# Refining a minibinder against PhnA

The binder covered a surface of the alkylphosphonate utilization operon protein PhnA made of a largely hydrophobic helical face and an adjoining patch of strands and loops bearing polar and charged side chains. The 71-residue starting design met it with its second and third helices and its C-terminal tail.

Target sequence: MWSGDDAVQVVVYRLLSKLAMQDQLDMMYLEEETREWAEAGLVLVEIVRDSNGNILEEGDAVSIIKDLPVKGAGFTAKQGTTVKNIRMVLDDATHIQGRVNGTMIFLKTDFLKKL

Starting binder sequence: DNLIEKFYKIMMKIAKNEKQKEIVKEIYKIILKLSEKTGDEELIEDIMSNLIFTFAKLNGKDPFNYVPYLQ

Predicted complex (target, then binder):
Amino acid sequence: MWSGDDAVQVVVYRLLSKLAMQDQLDMMYLEEETREWAEAGLVLVEIVRDSNGNILEEGDAVSIIKDLPVKGAGFTAKQGTTVKNIRMVLDDATHIQGRVNGTMIFLKTDFLKKL
Amino acid sequence: DNLIEKFYKIMMKIAKNEKQKEIVKEIYKIILKLSEKTGDEELIEDIMSNLIFTFAKLNGKDPFNYVPYLQ
Repeated sequence: MWSGDDAVQVVVYRLLSKLAMQDQLDMMYLEEETREWAEAGLVLVEIVRDSNGNILEEGDAVSIIKDLPVKGAGFTAKQGTTVKNIRMVLDDATHIQGRVNGTMIFLKTDFLKKL
Repeated sequence: DNLIEKFYKIMMKIAKNEKQKEIVKEIYKIILKLSEKTGDEELIEDIMSNLIFTFAKLNGKDPFNYVPYLQ
């Protein structure tokens, strides 16, 4: 039952929409107000900026601006490491997802420079 | 361990109540179906990590307790 936590329903709806999983979308029951909220976020433009204020977009390449430990992965990312094909984090303009040494990690945009 | 099973366990740990646990079960079924339809394991991993992060934030938990991140 999806009715008890509208914010979670909104997140799931938006992800299914981005993935074009219409069969699963059609099975979600949402109150009209909740559906309208979910769909409004699909047209929103989140502006994500690097450490210098440059706009970051899905698929961009960035570099890490200083040596920083990667918590939860047991290594240190070195200054100048390139992270390609970044992904935006849903409803969070302060982080992106990227791979360093084959590991997907969350990267604070304050530590990144657009290449 | 299977990454999708690991995802499920983490999401269940984050869930606050029985309603959210039922939602996590539905999300798990969706991820399994998507994994079967796509050959892109990196996409599935990215989606699962994004869901963990977002779900933790929505529940007032520190998302960085559940995902690797640049410190």

All structures were computed, and every verdict on binding is a prediction drawn from a modelled interface rather than a measurement. Each design was built on and compared with the template, meaning the best design up to that point. Mutations were always in the binder, and residues of PhnA are marked as the target's.

## 1. Both helices and the tail

Glu26Gln, Ile30Met, Glu45Asn and Tyr69Met sharply decreased predicted affinity, leaving no reliable binding mode. Positions 26 and 30 had lacked stable contacts, but Glu45 had formed a salt bridge with target Arg99, and Tyr69 had rested against target Lys71 and Phe106. Losing that charge or that ring may have mattered.

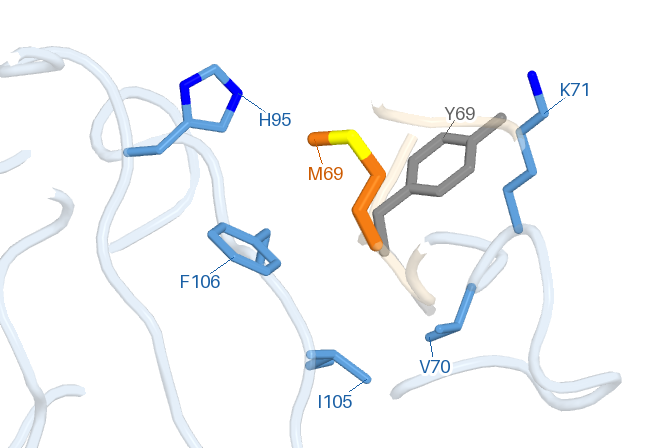
Tyr69Met near target Lys71, His95 and Phe106, with the old side chain gray, the new one orange and target residues blue. In every panel, a dashed line is a polar contact in that particular model; the discussion ignores those that don't recur across predictions.

## 2. Hydrophobic residues in helix 3 and the tail

With Ile47Tyr, Phe64Asn, Val67Ala and Leu70Ala, the modelled interface deteriorated severely and the binder's placement became uncertain. Ile47 had touched target Leu19, Phe64 target His95, and Val67 target Phe106. Leu70 had nestled among target Ile64, Leu68, Leu107 and Phe111, a hydrophobic cluster that alanine is probably too short to fill.

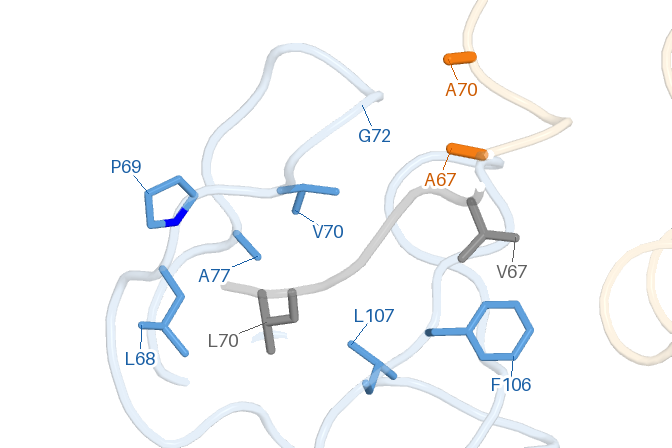
Leu70Ala and Val67Ala, overlaid on the template's pose, near target Leu68, Phe106 and Leu107.

## 3. Position 19 and the tail's end

Lys19Phe, Pro68Glu, Tyr69Glu and Gln71Ile were predicted to destabilize the complex greatly, and no dependable pose emerged. Lys19 had no lasting contact, whereas residues 68, 69 and 71 had made backbone hydrogen bonds to target Phe106, Lys71 and Pro69, respectively. Replacing proline and tyrosine with neighbouring acids may have unsettled this pairing.

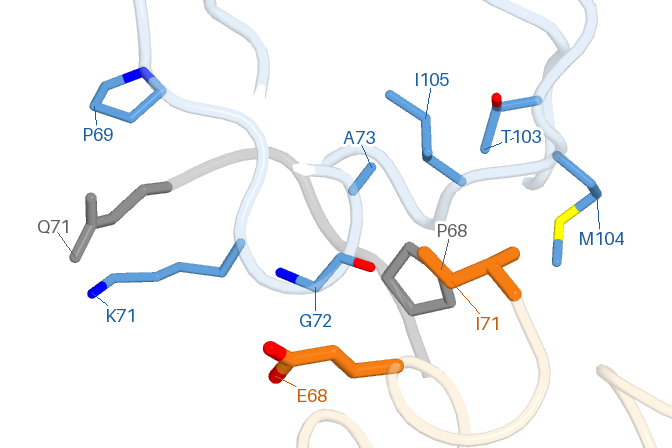
Pro68Glu and Gln71Ile, superimposed on the template's pose, beside target Pro69, Lys71 and Ile105.

## 4. Two leucines in helix 3

Leu51Phe and Leu58Tyr decreased predicted affinity, and the model could not place the binder with confidence. The leucines had lain against target Leu15 and Ala7, respectively. Both replacements added aromatic bulk facing the target helix, but their effects could not be separated.

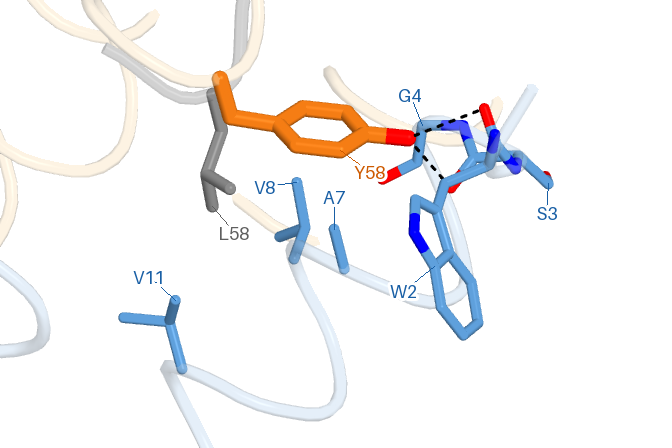
Leu58Tyr beside target Ala7, Val8 and Val11.

## 5. Along helix 3

The modelled interface deteriorated badly under Glu42Ser, Asn50Met, Phe53Tyr and Lys57Glu, with no trustworthy pose. Glu42 had paired with target Arg99, and Phe53 had contacted target Val89, Asp92 and Phe106. Methionine could not reproduce Asn50's hydrogen bonds to target Gln97 and the Met88 backbone. Glu57 probably also replaced lysine's attraction to target Asp92 with repulsion.

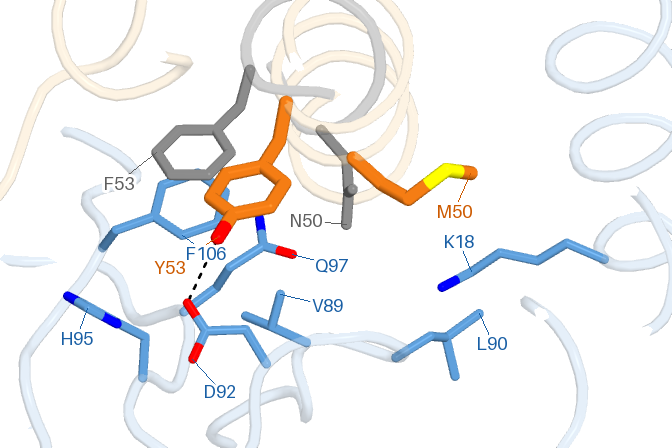
Asn50Met and Phe53Tyr near target Val89, Asp92, Gln97 and Phe106.

## 6. Substitutions within the helices

Lys19Pro, Glu42Asp, Leu51Pro and Phe53Ser caused a steep fall in predicted affinity and left the docking unresolved. Proline lacks the amide hydrogen that a helix needs, so it may have distorted both helices. Serine also removed the ring that had covered target Val89 and Phe106. The starting design remained the template.

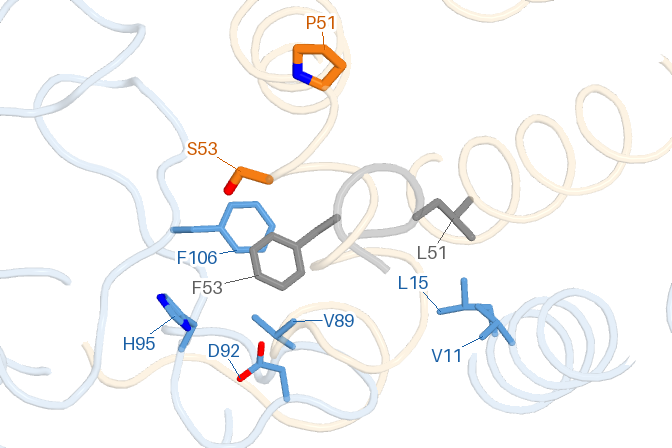
Phe53Ser and Leu51Pro, placed on the template's pose, facing target Leu15, Val89 and Phe106.

## 7. Conservative exchanges

Ile23Leu, Glu42Gln, Asn50Gln and Gln71Asn increased predicted affinity, and all were carried into a new template. Gln50 kept asparagine's hydrogen bonds, added one to the backbone of target Leu90, and reached target Leu15 and Phe106. Its extra methylene plausibly suited this partly polar, partly hydrophobic site, although no mutation was tested alone.

Leu23 touched target Gln9 as well as Val8. Gln42 gave up the salt bridge to target Arg99 but retained the backbone hydrogen bond. Asn71 exchanged contacts with target Pro69 and Lys71 for a hydrogen bond to target His95.

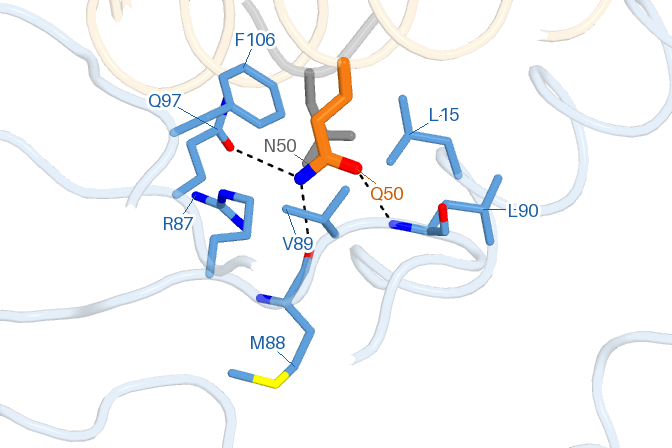
Asn50Gln among target Leu15, Met88, Leu90, Gln97 and Phe106.

## 8. Positions 23 and 69

Leu23Asn and Tyr69Gly were predicted to destabilize the complex. Asn23 still touched target Val8 but lost Gln9. Gly69 preserved the backbone hydrogen bond to target Lys71 while abandoning the packing against that residue and Phe106. New contacts from binder Asp62 and Phe64 to target Lys71 apparently did not compensate.

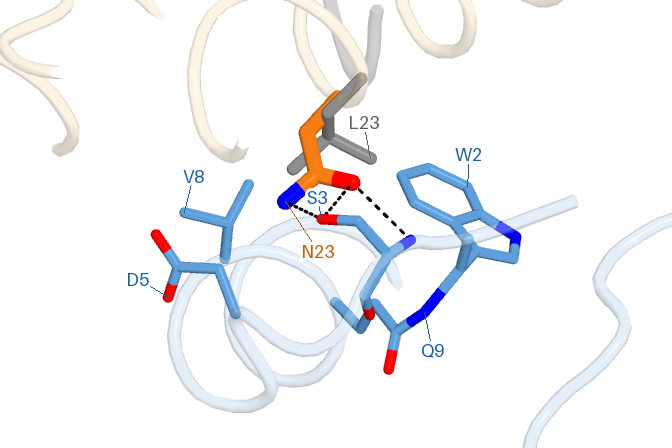
Leu23Asn next to target Asp5, Val8 and Gln9.

## 9. The end of helix 2 and helix 3

Predicted affinity was essentially unchanged by Lys33Gln, Lys37Gln, Gln42Gly and Leu51Phe, so the template stayed. Position 33 lost its contact with target Met27 and position 37 its salt bridge to target Asp23, suggesting that neither was essential. Gly42 kept the backbone hydrogen bond to target Arg99. Phe51 touched target Val12 and Leu15 as leucine had, so a ring was tolerated here, casting suspicion on Leu58Tyr in design 4.

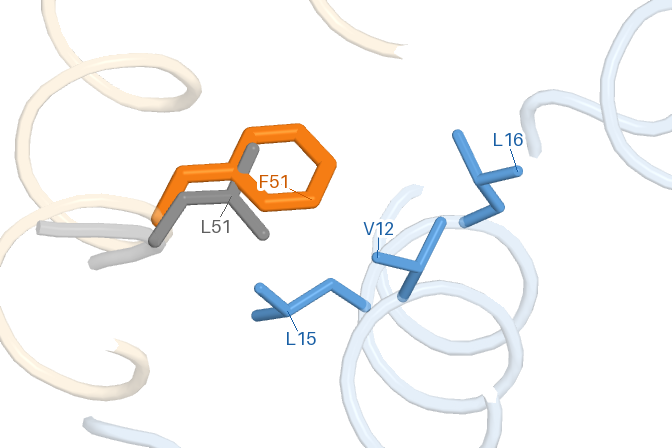
Leu51Phe against target Val12, Leu15 and Leu16.

## 10. The start of helix 2, with positions 45 and 68

Lys19Val, Gln20Arg, Glu45Arg and Pro68Phe made the modelled interface deteriorate drastically, until no convincing pose remained. Lys19 had touched target Asp5, while Gln20 only grazed that region. Arg45 would face its former salt-bridge partner, target Arg99, with a like charge. Phe68 removed the proline that had lain on target Thr103 and perhaps stiffened the tail.

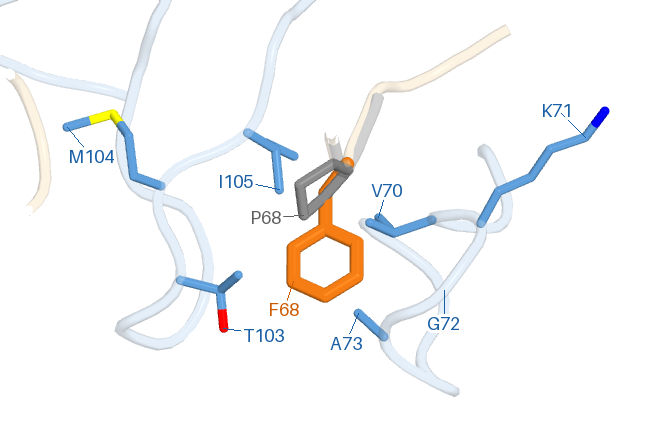
Pro68Phe near target Thr103, Met104 and Ile105.

## 11. The polar middle of helix 3

Asp46His and Gln50Asn decreased predicted affinity. His46 still contacted target Arg87 and Gln97 but lost aspartate's salt bridges to target Arg87 and Arg99. Asn50 held the backbones of target Met88 and Leu90 yet no longer engaged Gln97 or Phe106. Lost charge and shorter reach were both plausible causes.

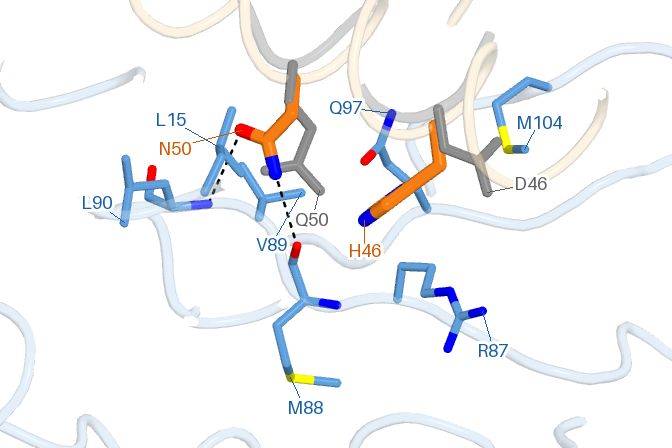
Gln50Asn and Asp46His near target Arg87, Met88, Leu90 and Gln97.

## 12. Positions 51 and 64

The modelled interface improved with Leu51Val and Phe64Glu, and this design became the template. Val51 kept target Val12 but released Leu15. Glu64 traded phenylalanine's contact with target His95 for a salt bridge to target Lys71. Meanwhile, binder Ile30, Leu34 and Phe53 gained contacts with target Met28, Leu16 and His95, respectively. The gain may have come from the charge pair, from closer seating around the smaller valine, or both.

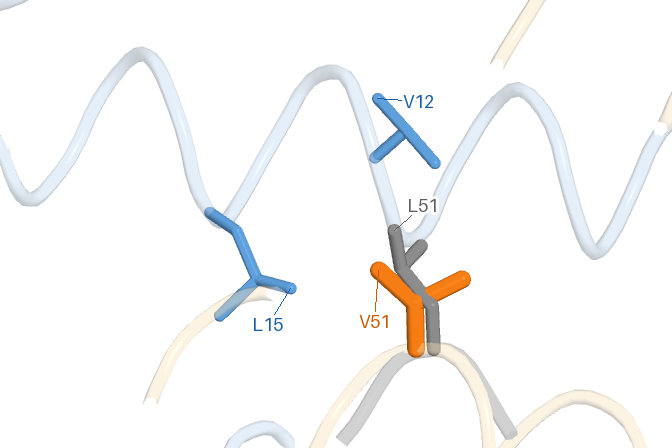
Leu51Val facing target Val12 and Leu15.

## 13. Positions 19, 34 and 53

Lys19Glu, Leu34Val and Phe53Leu were predicted to destabilize the complex severely, and the model settled on no credible arrangement. Glu19 put an acid where lysine had paired with target Asp5. Leu34 had spanned target Leu16, Met21 and Gln24, and Phe53 had covered target Val89, His95 and Phe106. Their smaller replacements probably left both patches underfilled.

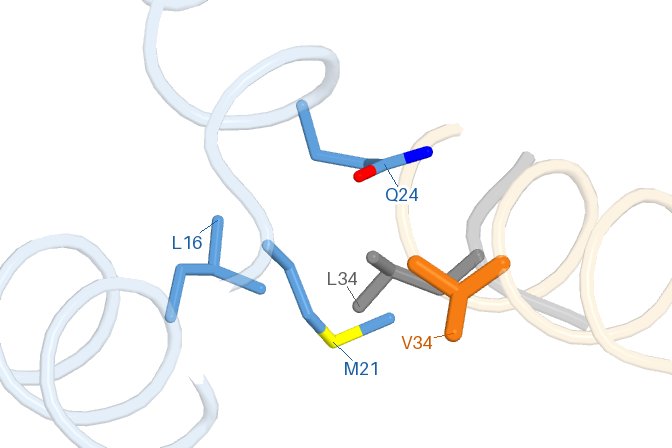
Leu34Val opposite target Leu16, Met21 and Gln24.

## 14. Positions 37, 49 and 57

Predicted affinity increased with Lys37His, Ser49Gly and Lys57Arg, which together formed the next template. His37 leaned on target Gln24 instead of pairing with Asp23. Arg57 maintained the salt bridge to target Asp92 and added a hydrogen bond to the backbone of target Asp91, as its broad guanidinium group allows. Gly49 only brushed target Gln97, Met104 and Phe106, all of which serine had engaged, so its contacts did not explain the gain.

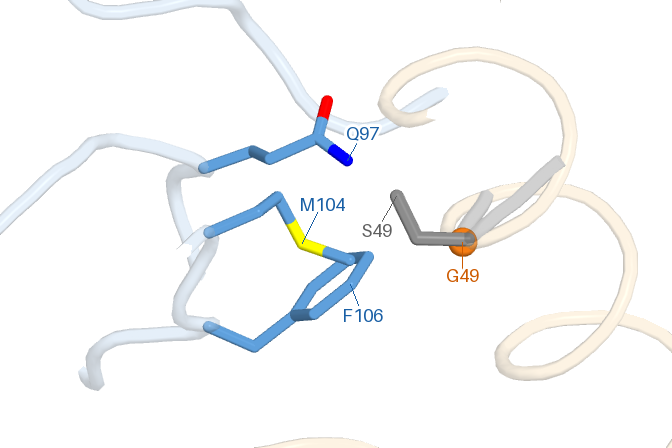
Ser49Gly beside target Gln97, Met104 and Phe106.

## 15. Side-chain size in both helices

Lys33Trp, Leu34Ala, Gly49Ile and Gln50Trp greatly decreased predicted affinity, with no well-defined complex. Lys33 had touched target Met27, and Ala34 removed most of the side chain reaching target Leu16 and Met21. Ile49 and Trp50 likely crowded target Gln97 and Phe106, and tryptophan could not replicate glutamine's hydrogen-bond network.

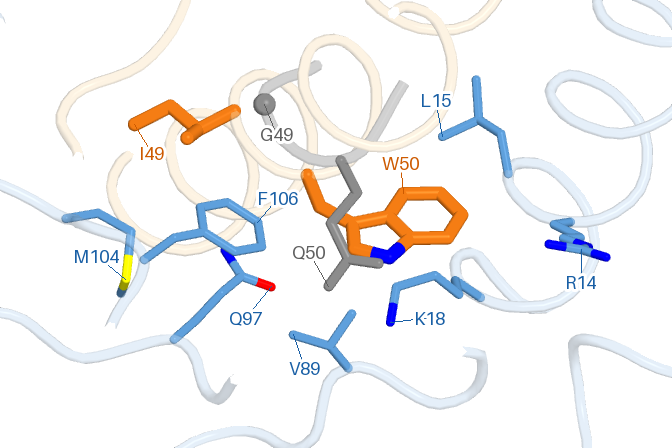
Gln50Trp and Gly49Ile near target Leu15, Gln97, Met104 and Phe106.

## 16. The glutamines of helix 3

Under Gln42Glu and Gln50Asp, the modelled interface deteriorated greatly. Glu42, the starting residue, touched target Arg99 just as glutamine had. Asp50 paired with target Lys18 but lost all of glutamine's contacts, and binder Lys33 and Leu34 also shed packing. Position 50 was the likelier cause, since aspartate is shorter and cannot donate hydrogen bonds to backbone carbonyls.

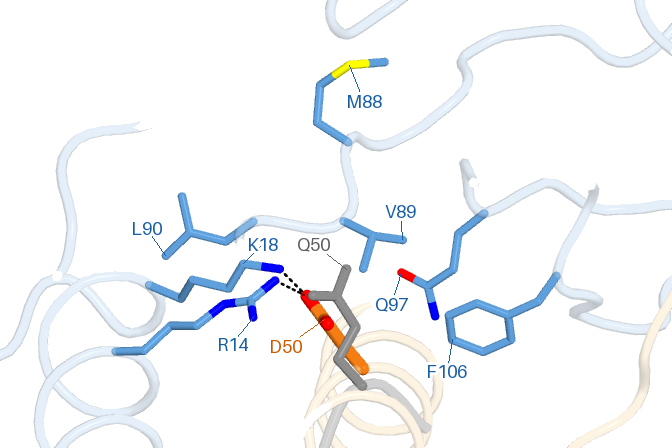
Gln50Asp near target Lys18, Met88, Leu90 and Gln97.

## 17. The acidic pair in helix 3

Glu45Ile and Asp46His were predicted to destabilize the complex strongly. Ile45 retained contact with target Met104 and His46 hydrogen-bonded to target Gln97, but the salt bridges to target Arg87 and Arg99 disappeared. A new hydrogen bond from binder Gln42 to target Arg99 seemed a poor substitute for negative charge.

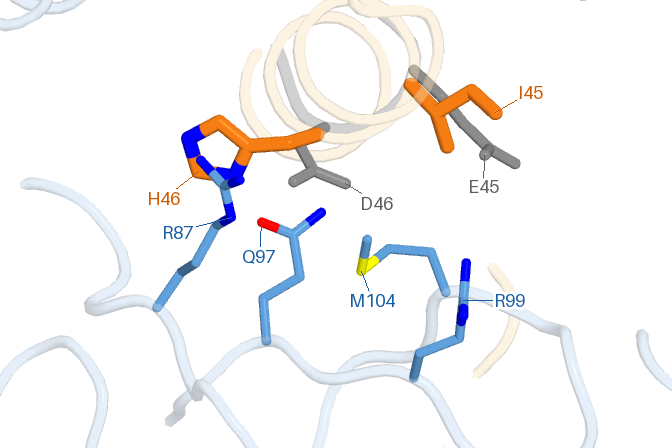
Asp46His and Glu45Ile facing target Arg87, Gln97, Arg99 and Met104.

## The resulting binder

Design 14 was the best overall, with a confidently modelled interface and much higher predicted affinity than the start. It carried Ile23Leu, Lys37His, Glu42Gln, Ser49Gly, Asn50Gln, Leu51Val, Lys57Arg, Phe64Glu and Gln71Asn.

Final binder sequence: DNLIEKFYKIMMKIAKNEKQKELVKEIYKIILKLSEHTGDEQLIEDIMGQVIFTFARLNGKDPENYVPYLN

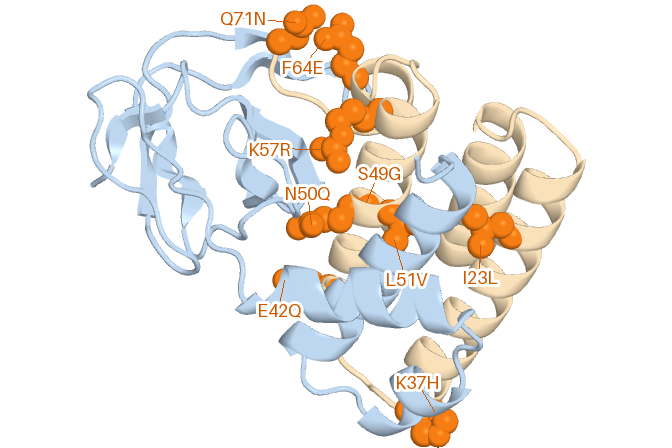
The final complex, with the target pale blue, the binder pale orange and side chains that differ from the start as orange spheres.

## What this target wants from a binder

The predictions favored glutamine at binder position 50, long enough to link target Gln97 with the Met88 and Leu90 backbones. They favored acids at 45 and 46 facing target Arg99 and Arg87, a base at 57 facing target Asp92, and glutamate at 64 facing target Lys71. Position 42 was more permissive.

Against the target's helices, the preferred models used aliphatic residues at 23, 27, 34, 47, 51 and 58. Phe53 covered target Val89, His95 and Phe106, beside a small residue at 49. In the tail, Pro68 and Tyr69 paired with the target backbone while Leu70 filled its hydrophobic cluster.

The predictions argued against helical prolines, like charges facing each other, bulk at 49 and 50, removing the acid at 46, and shrinking 34, 53, 69 or 70. Because mutations always came in groups, each preference for a single position remains an inference.